The target was a diacylglycerol kinase family lipid kinase from Dermacoccaceae.

Target sequence: MRSFHVIVNPAASGGAAATKGEELAQHLRRRGAEVALRRSPSPEAMNGLVAESVAAGAICVAAGGDGMVDSAVTPAVRQGATLAIAPLGRGNDFARQLGIPTKTDRLVEVLLRGEPSAVDVIDVGRRFVASSVYAGVDSHVSQIVNRRPWIPGLLQYPVAAVQGIATFAARSYRVTIDGKTYDYQGFSVVAANSGYYGKGMHIAPDADPTDGLLDVVMIATREGARFTRPRFIAKYPHVYRGTHTKLPEVTIARGREVTIEADNVEAYADGERLSALPVTARVVPGGLSVLR

Starting minibinder sequence: MTEEQARAILRAFLDDEDDDDDDFTEIDVDEYEFPNGVSLATYEYDGYIVVIVMTPLNEGGRYLAVVFMFEFDDDDDDDLTLVAVKPLEVDF

In silico complex, binder last:
């Protein structure tokens, strides 16, 4: 029978993540699994917690939202650990991409009977990233959301997007994908391993974290158009359905290595600041073993 | 959201009983709703750009809206200046 180390952030969701993790552990134990519940107070603690799981021969379960997954990816890749995901957060974008269920009975079945499978990750030099590396209006919007937790629930990203699009000046981007260069004036670039980010945006609808490729979404201005920025705001909701890919402002290309350059722009990865540009993102085919 | 809803929200935002159809033009008629019932609409009104983001509240018939009003420079569409932003509860 499988052994699990279920790792939760005790402060996440006002303590709700720890409660849900304990409930998951109880369900797994009722099904005959050995389960240790572990608490991770910070991303820095994850390396040690993953190491303990490996030493015990236990499956490391990242129990939480996308932040918990992000903190577990680098230790899991470096240590060769099999990671399981319990999608207990409000935004579970990587779990959604991988088809990991949120309902407890279905999740328990995946944990007990699922098989390790190799999925791709993004290497950004000093760490690995599960879902995406991005720069431009998307990173500006992420900053607004992170600084303004007082915006209620479902409005957080739409309101932040309006503010971000209204205040983000278009930049001159140079994006190099496997040696091919794209130069444009625009608002955004996203190098995506997973098709979802931002708690439900389907930014890269054809992204596949098992095909050894990144989908690079580039959003340019339209020269000579009136109301360019107001029209971009009006079209923003297309991203939630993935229909933005049909817009003339949007170019998508695929590759294994992506270098993004623009002056005075910060890059983000999976909701966290990464560095100033330039950044290079490289797919690592099969770099992470995920139970699913 | 409907144009009728947007006009009611804008009237409440401006605290104004008058409604002038000539001053209120939707920018981009290809409006989309978010998957979870949140809607967004963008209008040009009396030289301003107005953006309304709206979500239903748990009680039927009530909504929370956030209204942005921007000035824009006709010669440079990249120059939006926030004039006002205000949350409103509305009932339809």

Every structure and outcome below reflects a prediction model's assessment of the interface, and none was measured in a laboratory.

## Step 1: positions 33, 34, 69 and 87

The binder received Glu33→Pro + Phe34→Trp + Met69→Glu + Pro87→Val. Loop residue Phe34 had rested against target Pro158, Tyr236, Pro237 and Tyr240, Glu33 had grazed target Arg241, and the other two had no consistent partner. The set was computed to be strongly unfavorable, and the starting design remained the current lead. No reliable complex emerged. A stiffer, bulkier loop may have fitted poorly, but no single mutation could be blamed.

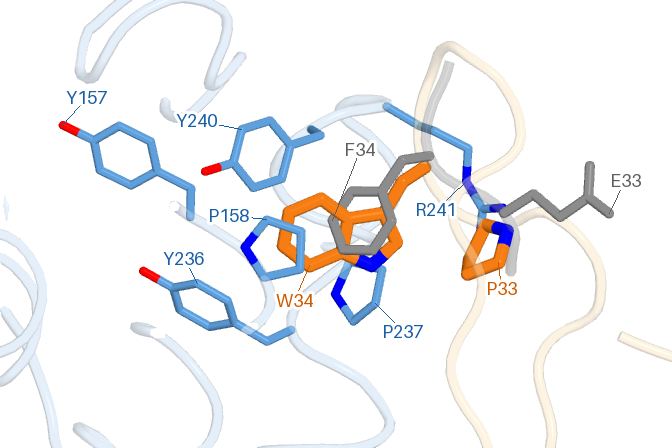
Phe34→Trp and Glu33→Pro are shown near target Pro158, Tyr236, Pro237, Tyr240 and Arg241, with old side chains gray, new ones orange and target residues blue. Throughout, dashed lines are the polar contacts of just the one model drawn; the text counts only contacts that most of the models share.

## Step 2: positions 34, 55, 78 and 80

This step combined Phe34→Val + Thr55→Phe + Asp78→Glu + Leu80→Glu. Besides the Phe34 contacts, it involved Thr55 against target Leu155, Asp78 hydrogen-bonded through its backbone to target Arg229, and Leu80 against target Ala166, Arg229 and Pro230. The variant was expected to reduce affinity sharply and was dropped. Its placement was uncertain. Putting a charge beside Ala166 and Pro230 was one possible cause among several.

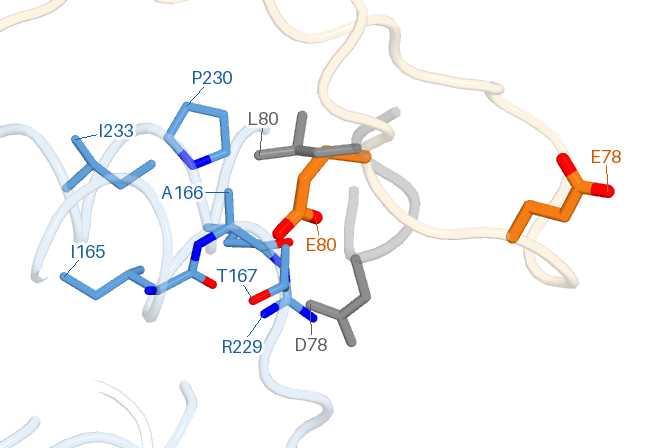
Leu80→Glu and Asp78→Glu are overlaid on the earlier pose near target Ala166, Arg229 and Pro230.

## Step 3: position 51

Val51→Arg replaced a residue on the binder's second strand that had contacted target Val162 and Ile233. It was computed to be highly unfavorable and was rejected. The model could not settle on a bound arrangement, probably because a long, charged side chain did not suit this nonpolar spot between target helices.

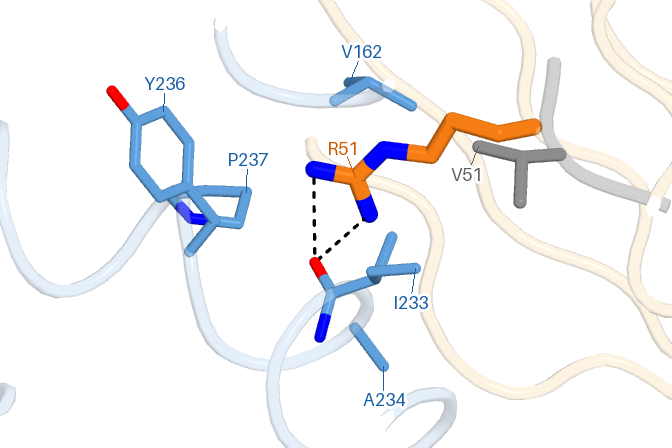
Val51→Arg is shown with target Val162, Ile233, Ala234, Tyr236 and Pro237.

## Step 4: position 66

Val66→Gly removed a side chain on the binder's third strand that had lain against target Val159. A large loss of affinity was expected, so the current lead stood. No dependable pose was found. Glycine likely both removed hydrophobic contact and weakened the strand, which valine supports well.

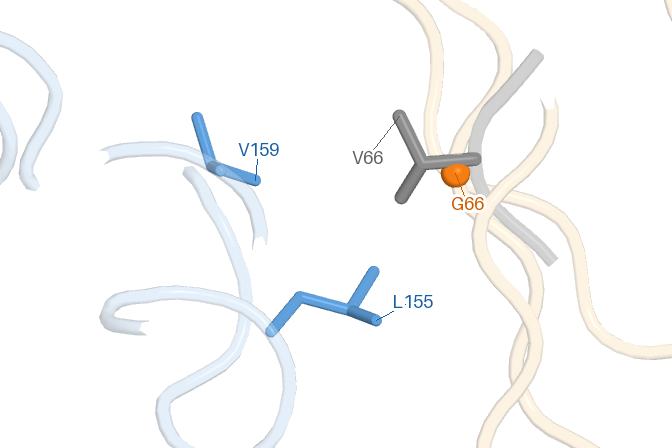
Val66→Gly is shown beside target Leu155 and Val159.

## Step 5: position 72

Phe72→Val shortened a third-strand residue that had touched target Phe227. The mutation was computed to be about neutral and was not kept. Valine scarcely reached Phe227, and binder Val53 lost target Val159, while binder Asp28 and Asp77 formed salt bridges with target Arg231 and Arg226, respectively. The aromatic contact appeared dispensable, or else the new charge pairs offset its loss.

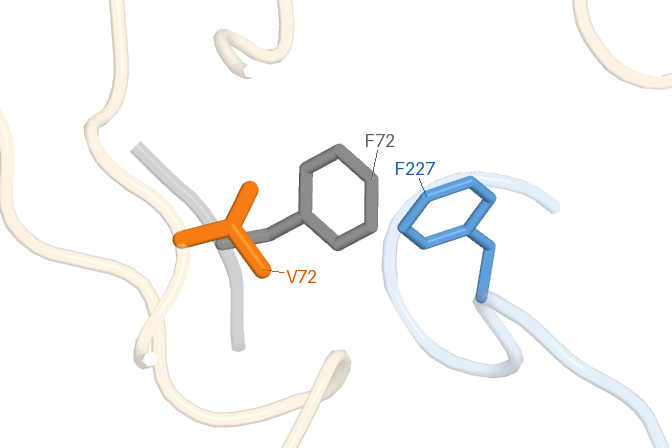
Phe72→Val is shown beside target Phe227.

## Step 6: positions 38, 64, 77 and 78

The mutations were Val38→Pro + Leu64→Asn + Asp77→Asn + Asp78→Asn. Val38 had contacted target Leu154, Leu155 and Pro158, and Leu64 target Pro152 and Leu155. Asp77 had brushed target Arg229, to which Asp78 was hydrogen-bonded. Affinity was expected to stay much the same, and the current lead was retained.

Pro38 gave up Pro158 and Asn64 gave up Leu155. Asn78 kept the backbone bond to Arg229 and added a hydrogen bond to the target Ala225 backbone, while binder Leu80 gained a backbone bond with target Ala166. These polar gains may have balanced the lost packing.

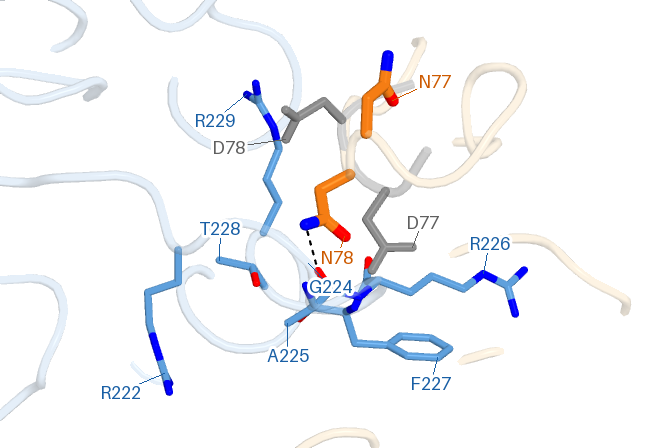
Asp78→Asn and Asp77→Asn are shown near target Ala225, Arg226, Phe227 and Arg229.

## Step 7: positions 27, 34, 72 and 77

This variant carried Ile27→Val + Phe34→Lys + Phe72→His + Asp77→Tyr. Ile27 had touched target Phe227 and Arg231, Phe34 the patch around target Pro237, and Phe72 target Phe227, while Asp77 had only skimmed target Arg229. The combination was computed to be unfavorable and was set aside.

Lys34 retained only target Tyr240. Val27 and His72 both lost Phe227, although Tyr77 reached it and target Arg226. Thinner hydrophobic coverage may have outweighed that gain, but the individual effects were not separated.

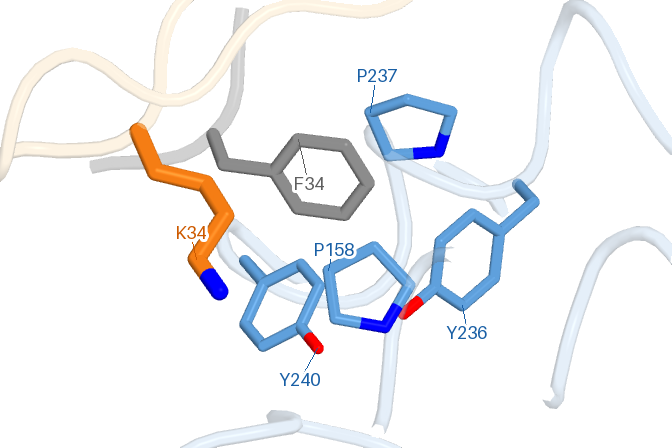
Phe34→Lys is shown with target Pro158, Tyr236, Pro237 and Tyr240.

## Step 8: position 79

Asp79→Pro altered a binder loop residue that had no lasting contact with the target. It was expected to enhance affinity, and the variant became the current lead.

Pro79 nestled against target Thr167, Phe168, Ala169 and Arg229, suggesting that a nonpolar side chain could use a surface that aspartate had left uncovered. Binder Leu80 also formed a backbone hydrogen bond with target Ala166, and binder Leu40 reached target Ala234. Both had appeared in step 6 without net benefit, so the proline's own contacts were the likelier explanation.

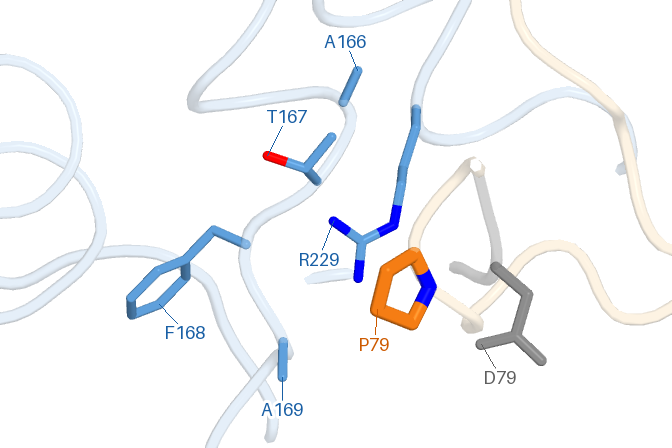
Asp79→Pro is shown near target Thr167, Phe168, Ala169 and Arg229, with the old binder overlaid on the new pose.

## Step 9: position 44

Glu44→Asn changed a residue on the binder's first strand that had leaned on target Phe227. The computed effect was negligible, and glutamate stayed. Asn44 made only marginal contact with Phe227, and binder Ile27 lost its own. As in step 5, loosening contact with this ring seemed tolerable.

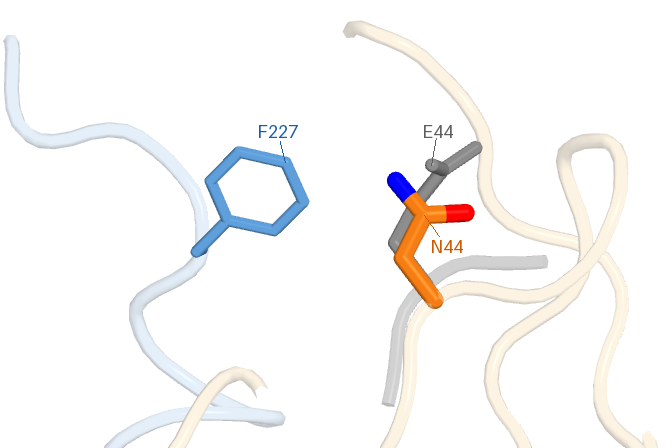
Glu44→Asn is shown beside target Phe227.

## Step 10: positions 31, 33, 36 and 66

The current lead received Glu31→Leu + Glu33→Gln + Asn36→Ser + Val66→Arg. Glu31 had no regular partner, Glu33 had grazed target Pro237 and Arg241, Asn36 had touched target Leu154, and Val66 target Val159. This set was computed to be very unfavorable and was discarded. No credible complex was obtained. Arginine facing nonpolar Val159 was a plausible cause, given the sensitivity of position 66 in step 4, but it was not tested alone.

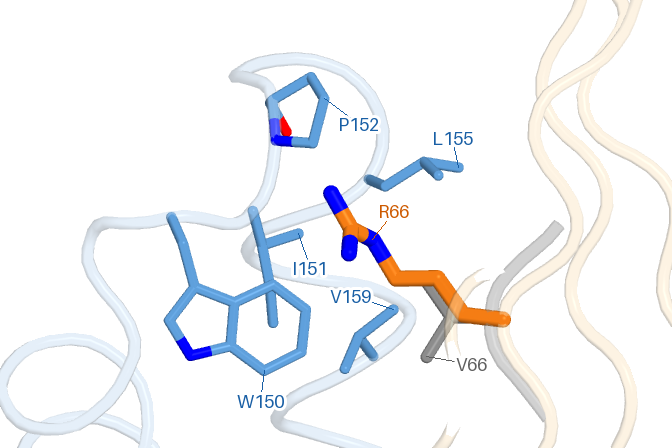
Val66→Arg is overlaid on the earlier pose near target Pro152, Leu155 and Val159.

## Step 11: positions 15, 34, 68 and 79

This step introduced Asp15→Asn + Phe34→Gln + Phe68→Glu + Pro79→Leu. Asp15 had no stable target contact, and Phe34 had covered target Pro158, Tyr236, Pro237 and Tyr240. Third-strand Phe68 had met target Val159, Val162 and Gln163, and Pro79 target Thr167, Phe168, Ala169 and Arg229. Together the mutations were computed to be favorable, and all entered the current lead.

Glu68 formed a salt bridge with target Arg148 while still touching both valines. Leu79 kept the proline's partners except Phe168, Gln34 kept only Pro237, and Asn15 stayed uninvolved. The salt bridge and leucine's fit may have helped, though this step alone could not assign credit. Phenylalanine at position 34 was evidently not essential.

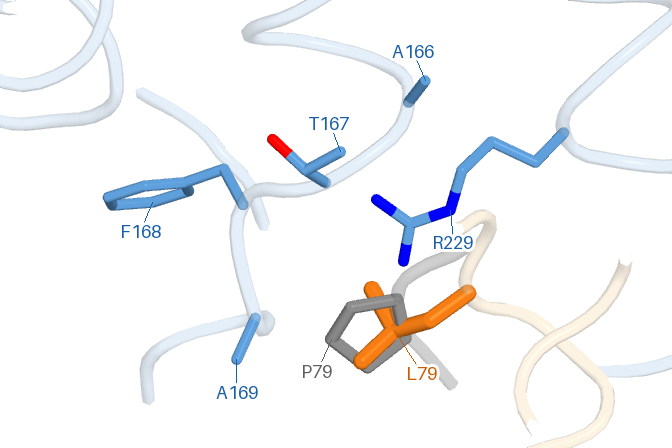
Pro79→Leu is shown with target Thr167, Phe168, Ala169 and Arg229.

## Step 12: position 79

Leu79→Pro restored proline where leucine had contacted target Thr167, Ala169 and Arg229. The reversal was expected to reduce affinity severely, and leucine was kept. The binder could no longer be placed reliably, so the gain in step 11 depended on Leu79. Proline had improved on aspartate earlier, but alongside Asn15, Gln34 and Glu68, leucine's longer reach or freer backbone may have become necessary.

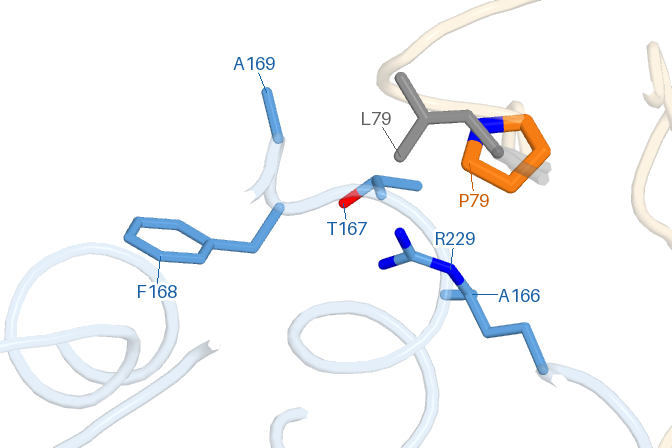
Leu79→Pro is overlaid on the earlier pose near target Thr167, Ala169 and Arg229.

## Step 13: position 44

Glu44→Phe put an aromatic ring where glutamate had touched target Phe227. Computed to be unfavorable, it was not adopted. Phe44 contacted Phe227, but binder Ile27 and Ile49 lost that ring, and Ile27 also lost target Arg231. New contacts from binder Glu68 and Leu80 did not compensate. Since the smaller asparagine had been tolerated, the added bulk probably displaced neighboring side chains.

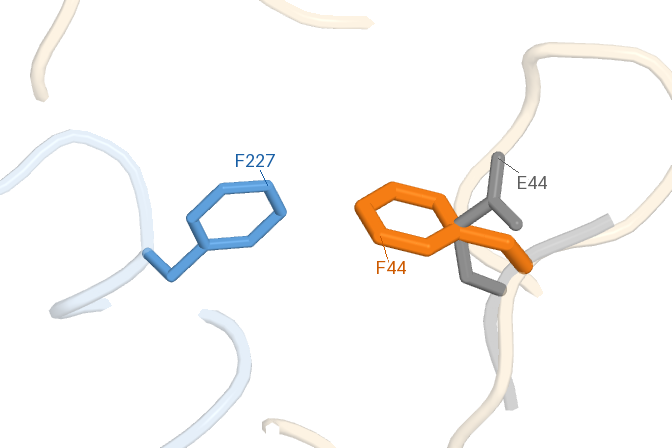
Glu44→Phe is shown beside target Phe227.

## Step 14: position 33

Glu33→Ala trimmed a binder loop residue that had only brushed target Arg241. Lower affinity was expected, leaving the current lead in place. Ala33 remained at the fringe of Arg241, while binder Pro35 lost that residue and binder Leu80 gained target Pro230. These small shifts explained little, though removing a negative charge near arginine may have weakened a longer-range attraction.

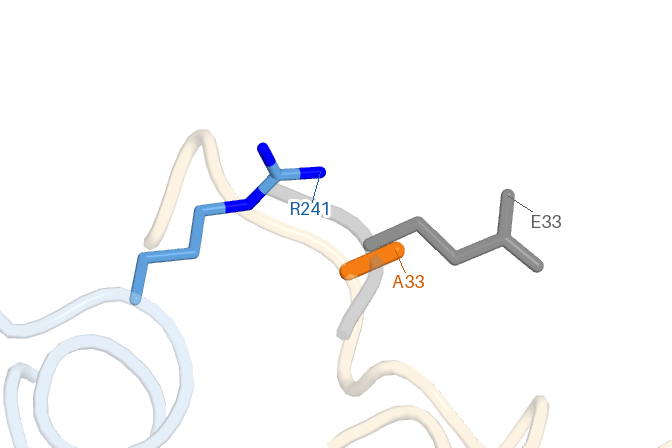
Glu33→Ala is shown beside target Arg241.

## Step 15: positions 32, 70, 80 and 82

The binder received Tyr32→Asp + Phe70→Leu + Leu80→Ile + Leu82→Met. Tyr32 had touched target Arg241, and Phe70 had spanned target Val162, Gln163 and Ala166. On the fourth strand, Leu80 had contacted Ala166 and bonded to its backbone, and Leu82 had met Gln163. The result was computed to be strongly unfavorable, and none was kept.

Asp32 and Met82 retained their partners, but Leu70 reached only Ala166, Ile80 lost the backbone bond, and binder Glu44 and Phe72 lost target Phe227. A looser grip on the helix bearing Ala166 may have contributed, although no mutation was isolated.

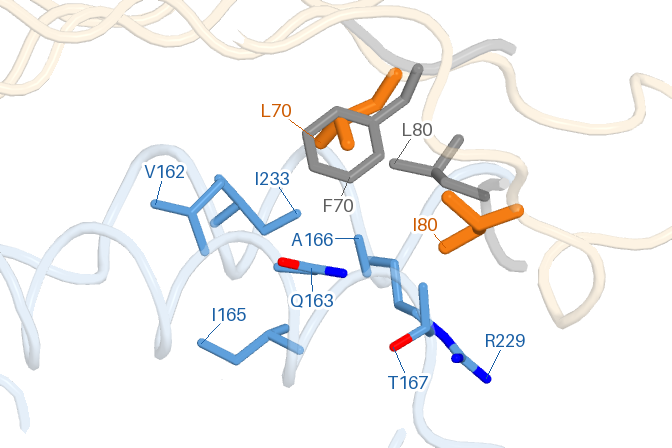
Leu80→Ile and Phe70→Leu are shown with target Val162, Gln163, Ala166 and Arg229.

## Step 16: positions 34, 35, 68 and 70

This step combined Gln34→Glu + Pro35→Leu + Glu68→Val + Phe70→Arg. Gln34 had touched target Pro237, and Pro35 target Arg241. Glu68 had paired with target Arg148 beside Val159 and Val162, and Phe70 had covered target Val162, Gln163 and Ala166. A steep drop in affinity was expected, and the current lead was unchanged. No trustworthy pose resulted. Losing the salt bridge and placing arginine against a largely nonpolar helix face were both plausible causes.

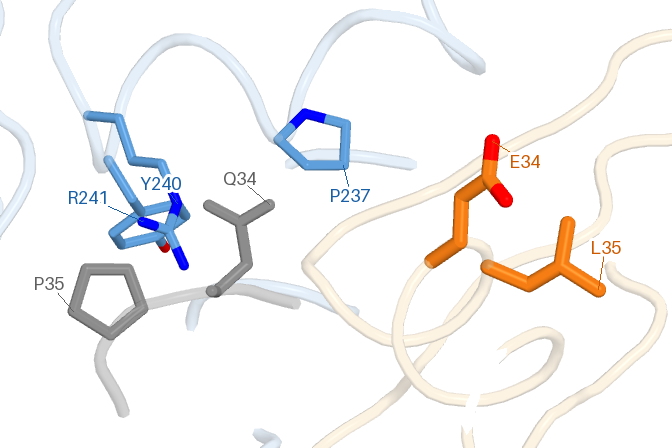
Gln34→Glu and Pro35→Leu are overlaid on the earlier pose near target Pro237, Tyr240 and Arg241.

## What the predictions favored

The best design came from step 11 and differed from the start by Asp15→Asn + Phe34→Gln + Phe68→Glu + Asp79→Leu. It was computed to be far more favorable than the starting design, with a confidently modelled interface.

Final sequence: MTEEQARAILRAFLNDEDDDDDDFTEIDVDEYEQPNGVSLATYEYDGYIVVIVMTPLNEGGRYLAVVEMFEFDDDDDDLLTLVAVKPLEVDF

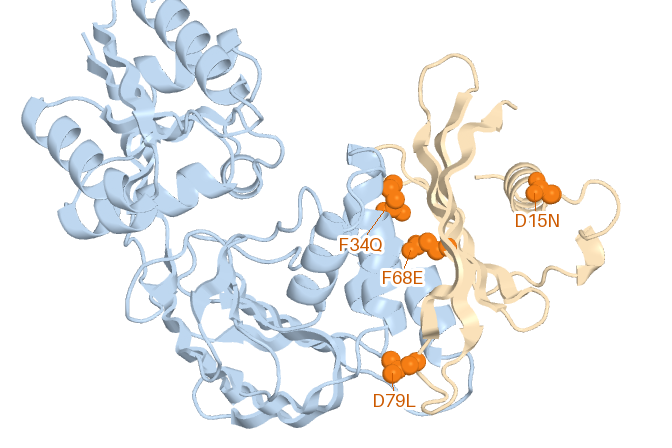
The final complex is shown with the target pale blue, the binder pale orange and side chains that differ from the start as orange spheres.

The predictions favored a binder sheet with nonpolar side chains facing the target's helices: Val51 against target Val162 and Ile233, and Val66 against target Val159. They also favored Leu79 against target Thr167, Ala169 and Arg229. Combined mutations gave weaker support for Phe70 and Leu80 around target Ala166, and for Glu68 paired with target Arg148. At the edge, glutamate was preferred to alanine at binder position 33, near target Arg241, while glutamine was accommodated at 34 and smaller residues at 44 and 72.

The changes to avoid, on these predictions, were arginine at binder position 51, glycine and probably arginine at 66, an aromatic ring at 44, and proline at 79 once the other final mutations were present.